Engineer: An arginine stands on a helix near the beginning of HicA, a protein from Pseudomonadota, and a nanobody is modelled against it.

The target sequence is: MNGAQRKTLERVLSDPVNGNIVWARIESMLKSAGYRVIEGAGASVTFEFAGRRMTLHRPHPGKEALRYRVLAVREFIETAGIKP

The starting nanobody is: QVQLQESGGGLVQPGGSLRLSCSASGSDFDVILMGWYRQALGKQRELVANIVSEGYTRYIDSVKGRFTISRDNAKNMVYLQMNSLKPEDTAVYFCNALVLLQGGRPGIYKYWGQGTQVTVSS

Numbering runs sequentially along each chain. How do the two meet?

Analyst: That arginine, target Arg6, forms a salt bridge with binder Asp30 in CDR1. CDR2 lies along target Glu10, Ser14 and Asp15, while CDR3 reaches target Ala33, Phe49, Ile77 and Glu78. All structures and binding effects here come from computation, not measurement.

Engineer: What does mutating binder Tyr109 to Ile do in CDR3?

Analyst: It is expected to reduce affinity. The ring rests against target Phe49 and Gly81, whereas Ile meets Lys83 instead. A new backbone hydrogen bond from binder Val31 to target Arg6 apparently cannot replace that aromatic contact.

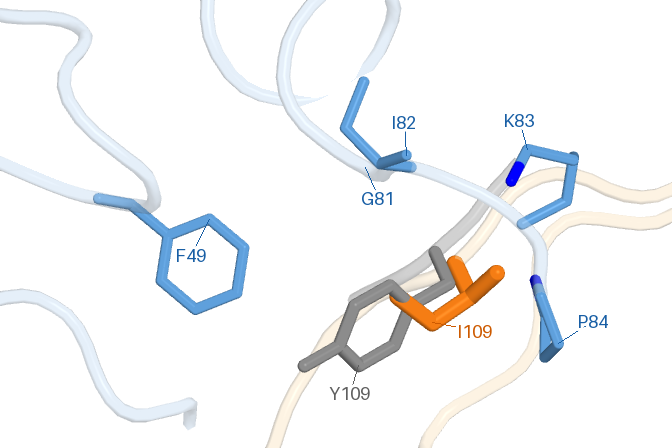
Tyr109 to Ile near target Phe49, Gly81 and Lys83, with the old side chain gray, the new one orange and target residues blue. Throughout, dashed lines are the polar contacts of just the one model drawn; the text goes by what most predictions agree on, which may be fewer bonds.

Engineer: And Leu98 to Phe, in the same loop?

Analyst: The calculation disfavors it. Leu spans target Leu13 and Glu78; Phe keeps Glu78 but trades Leu13 for Ile77. Binder Ser53 also loses its hydrogen bond to target Arg6, so the ring may shift the fit.

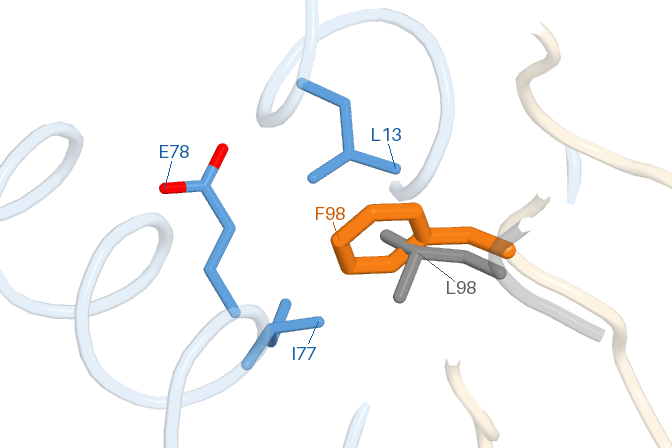
Leu98 to Phe, with target Leu13, Ile77 and Glu78.

Engineer: What about Ile32 to Tyr in CDR1?

Analyst: That mutant is far inferior by the score. Ile nestles against target Arg6 and Leu9, but with Tyr no reliable placement emerges. The ring is probably too bulky beside this helix.

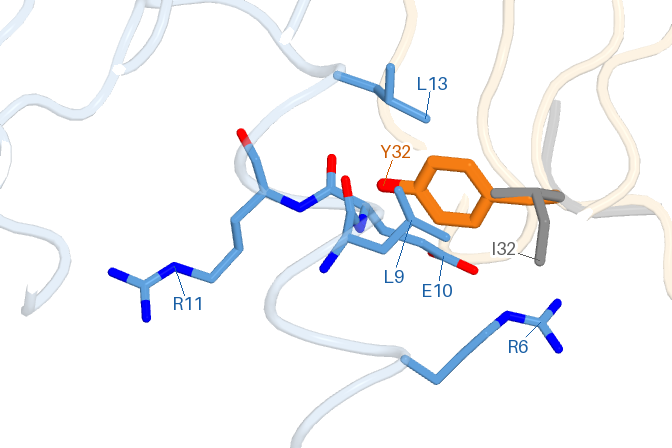
Ile32 to Tyr, overlaid on the earlier design's pose, with target Arg6, Leu9, Glu10 and Leu13.

Engineer: How does Lys110 to Gln fare in CDR3?

Analyst: Predicted affinity is essentially unchanged, so Lys stays. Both residues hydrogen-bond to the backbone of target Glu78, suggesting that the charge is dispensable. Binder Arg58 adds a bond to the target Leu13 backbone without evident benefit.

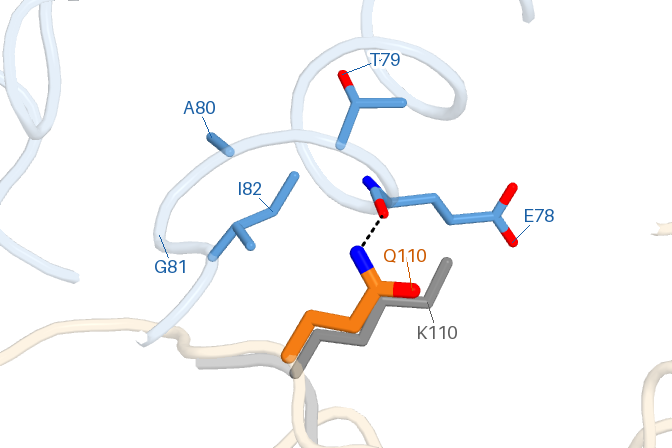
Lys110 to Gln, with target Glu78 through Ile82.

Engineer: What happens with Tyr56 to Ser in CDR2?

Analyst: It is expected to enhance affinity and becomes the current lead. Ser keeps the ring's contact with target Ser14 and adds a hydrogen bond to the Asp15 backbone. Binder Glu54 now bonds to target Ser14, though it loses a backbone bond to Glu10, and binder Ser53 loses its bond to target Arg6. A small hydroxyl seems to let CDR2 settle against this polar loop.

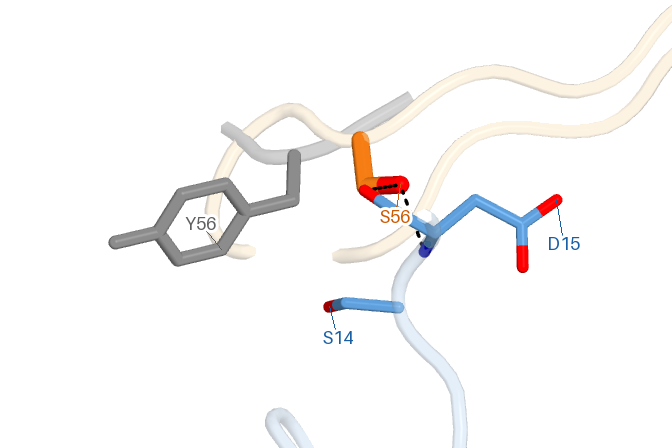
Tyr56 to Ser, with target Ser14 and Asp15.

Engineer: Suppose that lead takes Ile32 to Asn together with Glu54 to Tyr.

Analyst: The pair is strongly disfavored by the calculation. Asn retains target Leu9 but leaves Arg6. Tyr lies against target Lys7 and Glu10, with a backbone bond to the latter, but gives up the bond to Ser14. Binder Ser56 also loses its hold on the target loop. Either mutation could be responsible.

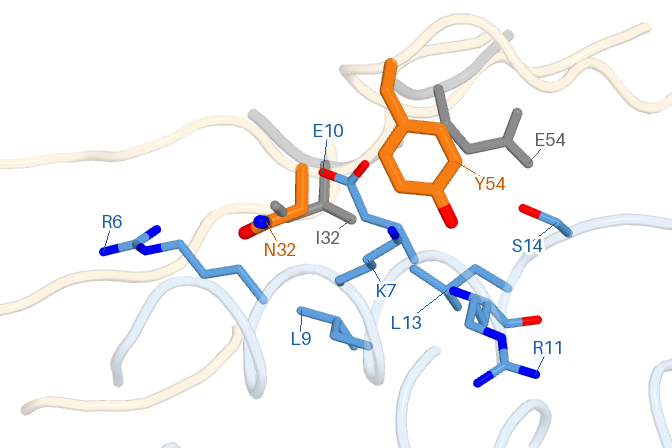
Glu54 to Tyr and Ile32 to Asn, with target Arg6, Lys7, Leu9, Glu10 and Ser14.

Engineer: And Val52 to Thr in CDR2?

Analyst: It is inferior to the current lead by the score. Thr preserves Val's contacts with target Glu10 and Leu13 and adds a hydrogen bond to Glu10. However, binder Ser53 loses its own bond to that glutamate, while binder Glu54 leaves target Ser14 for a salt bridge with Lys7, near Glu10's like charge. In this setting, the rearrangement may cost more than it gains.

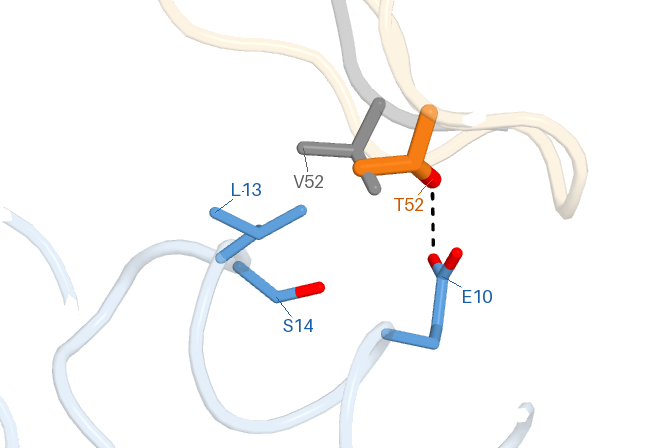
Val52 to Thr, with target Glu10, Leu13 and Ser14.

Engineer: What does Lys110 to Asn do?

Analyst: The calculation is neutral, and the lead stands. Asn keeps the hydrogen bond to the target Glu78 backbone, exchanging main-chain bonds with Gly81 and Lys83 for a bond to the Ala80 backbone and contact with Ile82. Several polar side chains seem to serve here.

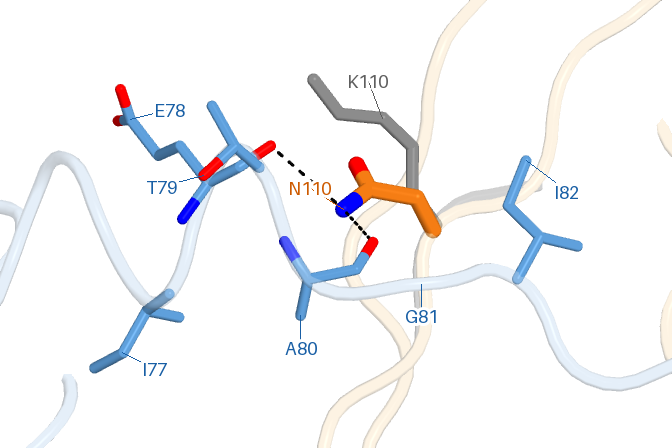
Lys110 to Asn, with target Ile77 through Ile82.

Engineer: How about Leu33 to Asn in CDR1?

Analyst: A large reduction in affinity is expected. Leu only grazes target Glu78, and Asn only brushes Leu13 and Glu78, while binder Ser53 regains its bond to target Arg6. The contacts do not explain the drop; perhaps Leu supports the binder's own loops.

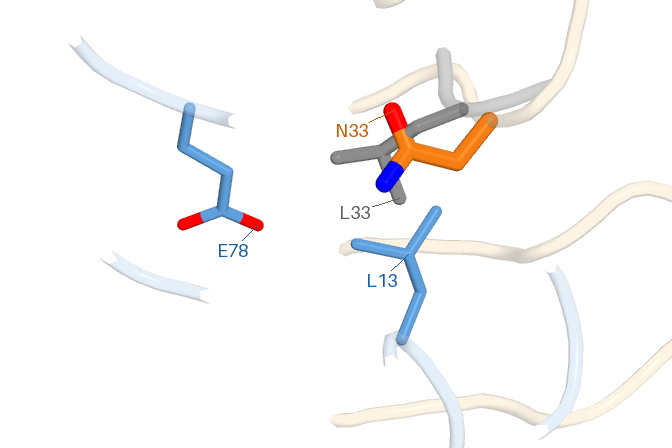
Leu33 to Asn, with target Leu13 and Glu78.

Engineer: And Ile32 to Pro?

Analyst: The calculation favors it, so the current lead now carries Pro32 and Ser56. Where Ile touches target Arg6 and Leu9, Pro sits against Leu9 and Leu13, and binder Ser53 recovers its bond to target Arg6. A compact nonpolar ring plausibly suits the two leucines and may also steady CDR1.

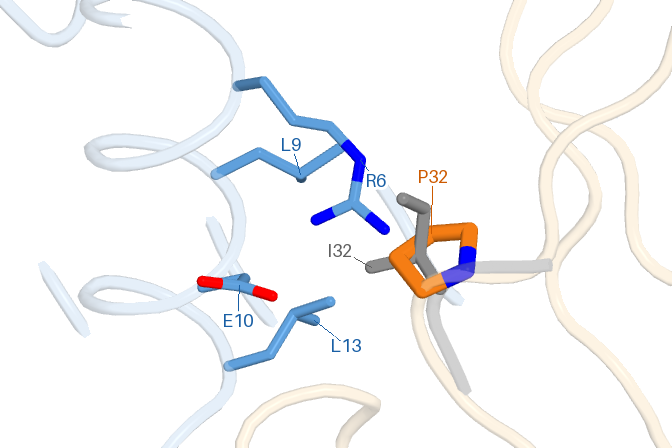
Ile32 to Pro, with target Arg6, Leu9, Glu10 and Leu13.

Engineer: What comes of Tyr111 to Arg in CDR3?

Analyst: This is expected to reduce affinity. Both side chains lie against target Lys83, so the contacts alone do not separate them. A neutral ring may be a better neighbor for lysine than another positive charge.

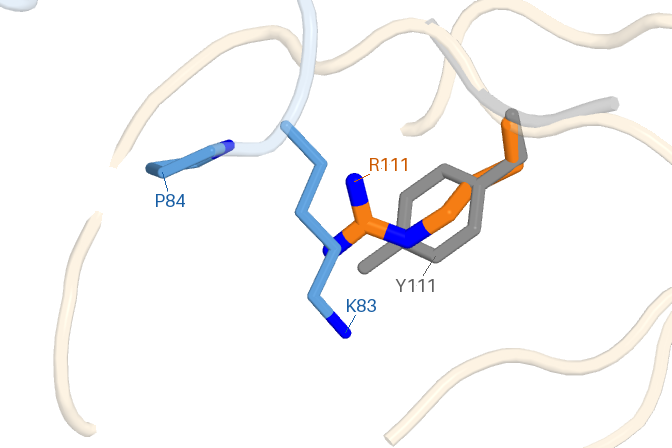
Tyr111 to Arg, with target Lys83 and Pro84.

Engineer: Take Val52 to Lys with Gln102 to Trp.

Analyst: By the score, that mutant is far inferior. In the lead, Val touches target Glu10 and Leu13, and Gln, in CDR3, bonds to the target Met1 backbone. Neither replacement can be placed with confidence. Added bulk is a possible cause, but the two effects cannot be separated.

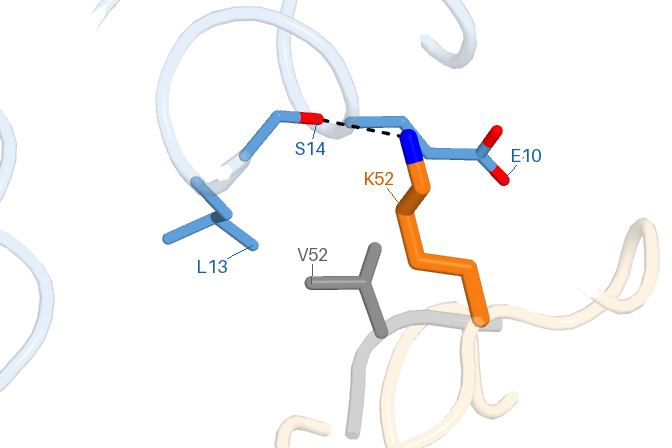
Val52 to Lys, with target Glu10, Leu13 and Ser14.

Engineer: What about Ser53 to Lys with Tyr109 to His?

Analyst: The calculation strongly disfavors them. Ser bonds to both target Arg6 and Glu10, whereas Lys scarcely reaches Glu10 despite its opposite charge. His gives up Tyr's contacts with target Phe49 and Gly81 and merely skims Pro84. Two parts of the interface loosen together, so neither mutation takes sole blame.

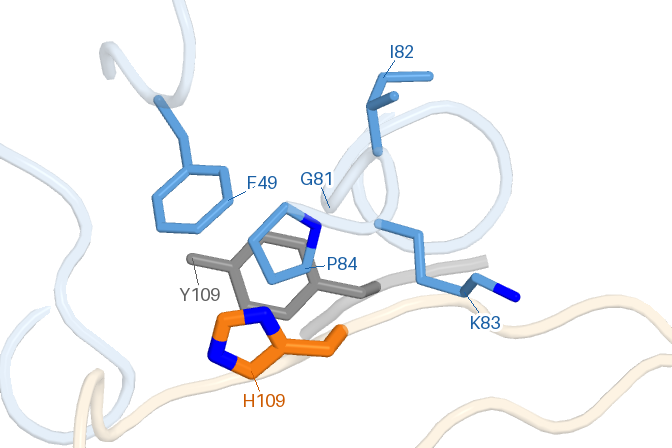
Tyr109 to His, with target Phe49, Gly81 and Pro84.

Engineer: And Pro32 to Val with Ser56 to Tyr?

Analyst: Together they are expected to reduce affinity. Val keeps target Leu9 but loses Leu13, and Tyr keeps target Ser14 but loses the bond to the Asp15 backbone. This agrees with the earlier preferences for Pro and Ser, without showing which matters more.

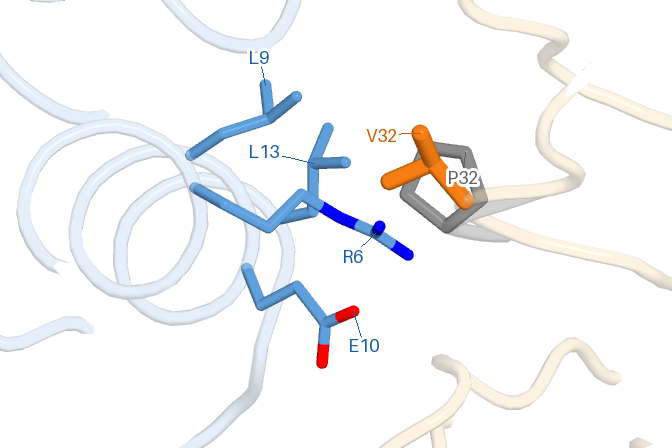
Pro32 to Val, with target Arg6, Leu9, Glu10 and Leu13.

Engineer: How do Asp30 to Arg and Ile108 to Val fare together?

Analyst: They are far inferior by the score. The salt bridge with target Arg6 gives way to two neighboring positive charges. In CDR3, Ile fills a largely nonpolar patch of target Leu9, Ala33, Tyr35 and Ile77, where the shorter Val makes only faint contact. Binder Gln102 and Gly107 also lose hydrogen bonds to the target backbone. Repulsion and poorer filling could both contribute.

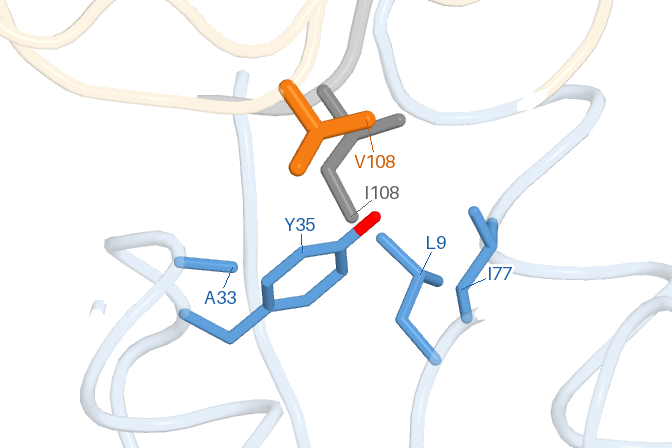
Ile108 to Val, with target Leu9, Ala33, Tyr35 and Ile77.

Engineer: What does Pro32 to Arg do?

Analyst: It is expected to reduce affinity sharply. Arg keeps target Leu9, loses Leu13 and brings positive charge close to Arg6, whose bond with binder Ser53 disappears. Both its length and its charge seem ill suited to this spot.

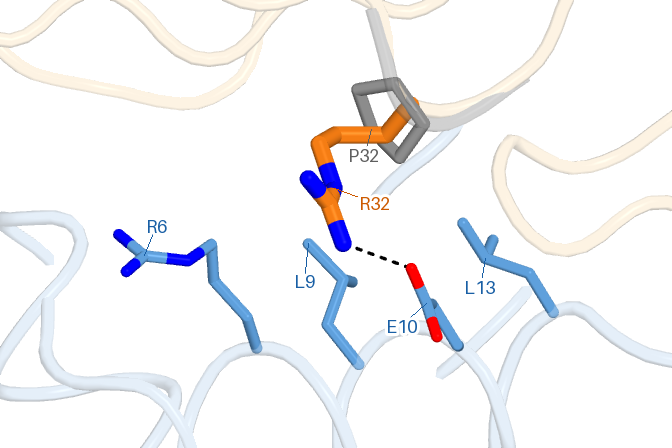
Pro32 to Arg, with target Arg6, Leu9, Glu10 and Leu13.

Engineer: And Asp28 to Thr in CDR1, combined with Val52 to Thr?

Analyst: This pair is favored by the calculation, and both mutations join the current lead. Position 28 makes no lasting target contact either way. Thr52 again adds a hydrogen bond to target Glu10 while touching Leu13; binder Pro32 shifts from target Leu13 to Arg6, and binder Arg58 gains contact with target Asp15 and Arg74. Thr52 alone is disfavored in the earlier Ile32 background, so the difference could come from Thr28, from having Pro32 present, or from both.

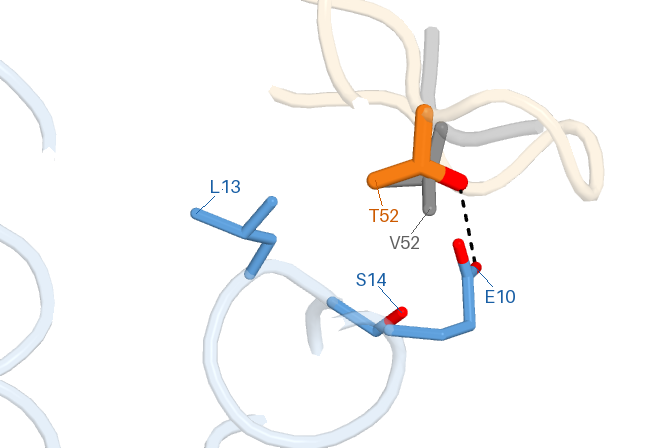
Val52 to Thr, with target Glu10, Leu13 and Ser14.

Engineer: What about Arg58 to Gln in CDR2?

Analyst: It is inferior by the score. Gln keeps contact with target Asp15 but loses Arg74 and the salt bridge to Glu78. That bridge appears to outweigh any repulsion between the two arginines.

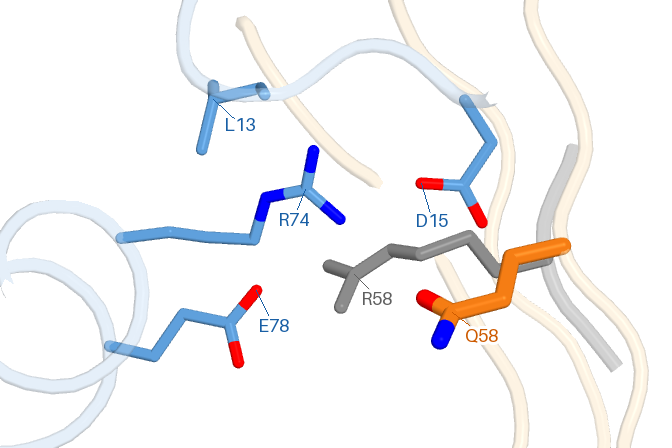
Arg58 to Gln, with target Leu13, Asp15, Arg74 and Glu78.

Engineer: Which design is best overall?

Analyst: The one carrying Asp28 to Thr, Ile32 to Pro, Val52 to Thr and Tyr56 to Ser. It is far superior to the start by the score, and its interface is predicted with confidence.

Its sequence is: QVQLQESGGGLVQPGGSLRLSCSASGSTFDVPLMGWYRQALGKQRELVANITSEGSTRYIDSVKGRFTISRDNAKNMVYLQMNSLKPEDTAVYFCNALVLLQGGRPGIYKYWGQGTQVTVSS

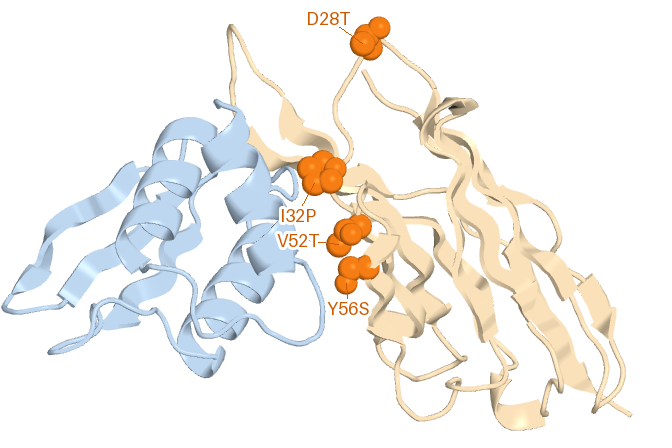
The whole final complex, with the target pale blue, the binder pale orange and side chains that differ from the start as orange spheres.

Engineer: What does this target want from a binder?

Analyst: Along the target's first helix, the predictions favor compact, nonpolar binder Pro32 beside Leu9, and small hydroxyls in CDR2: Ser53 toward target Arg6, and Ser56 toward the target Asp15 backbone just beyond the helix. Binder Thr52 can bond to target Glu10, but is favored only in the company of Thr28 and Pro32. The best design also keeps two salt bridges, binder Asp30 to target Arg6 and binder Arg58 to target Glu78.

Elsewhere in the binder, the predictions favor keeping Leu33, Leu98 and the aromatic Tyr109 and Tyr111, which face target Phe49 and Lys83 respectively. Binder Ile108 fills the nonpolar patch, though evidence for it, Asp30 and Ser53 comes from paired mutations. Binder position 110 accepts Lys, Gln or Asn. The predictions argue against bulky residues at binder position 32, Phe at 98, Asn at 33, and added positive charge beside target Arg6 or Lys83.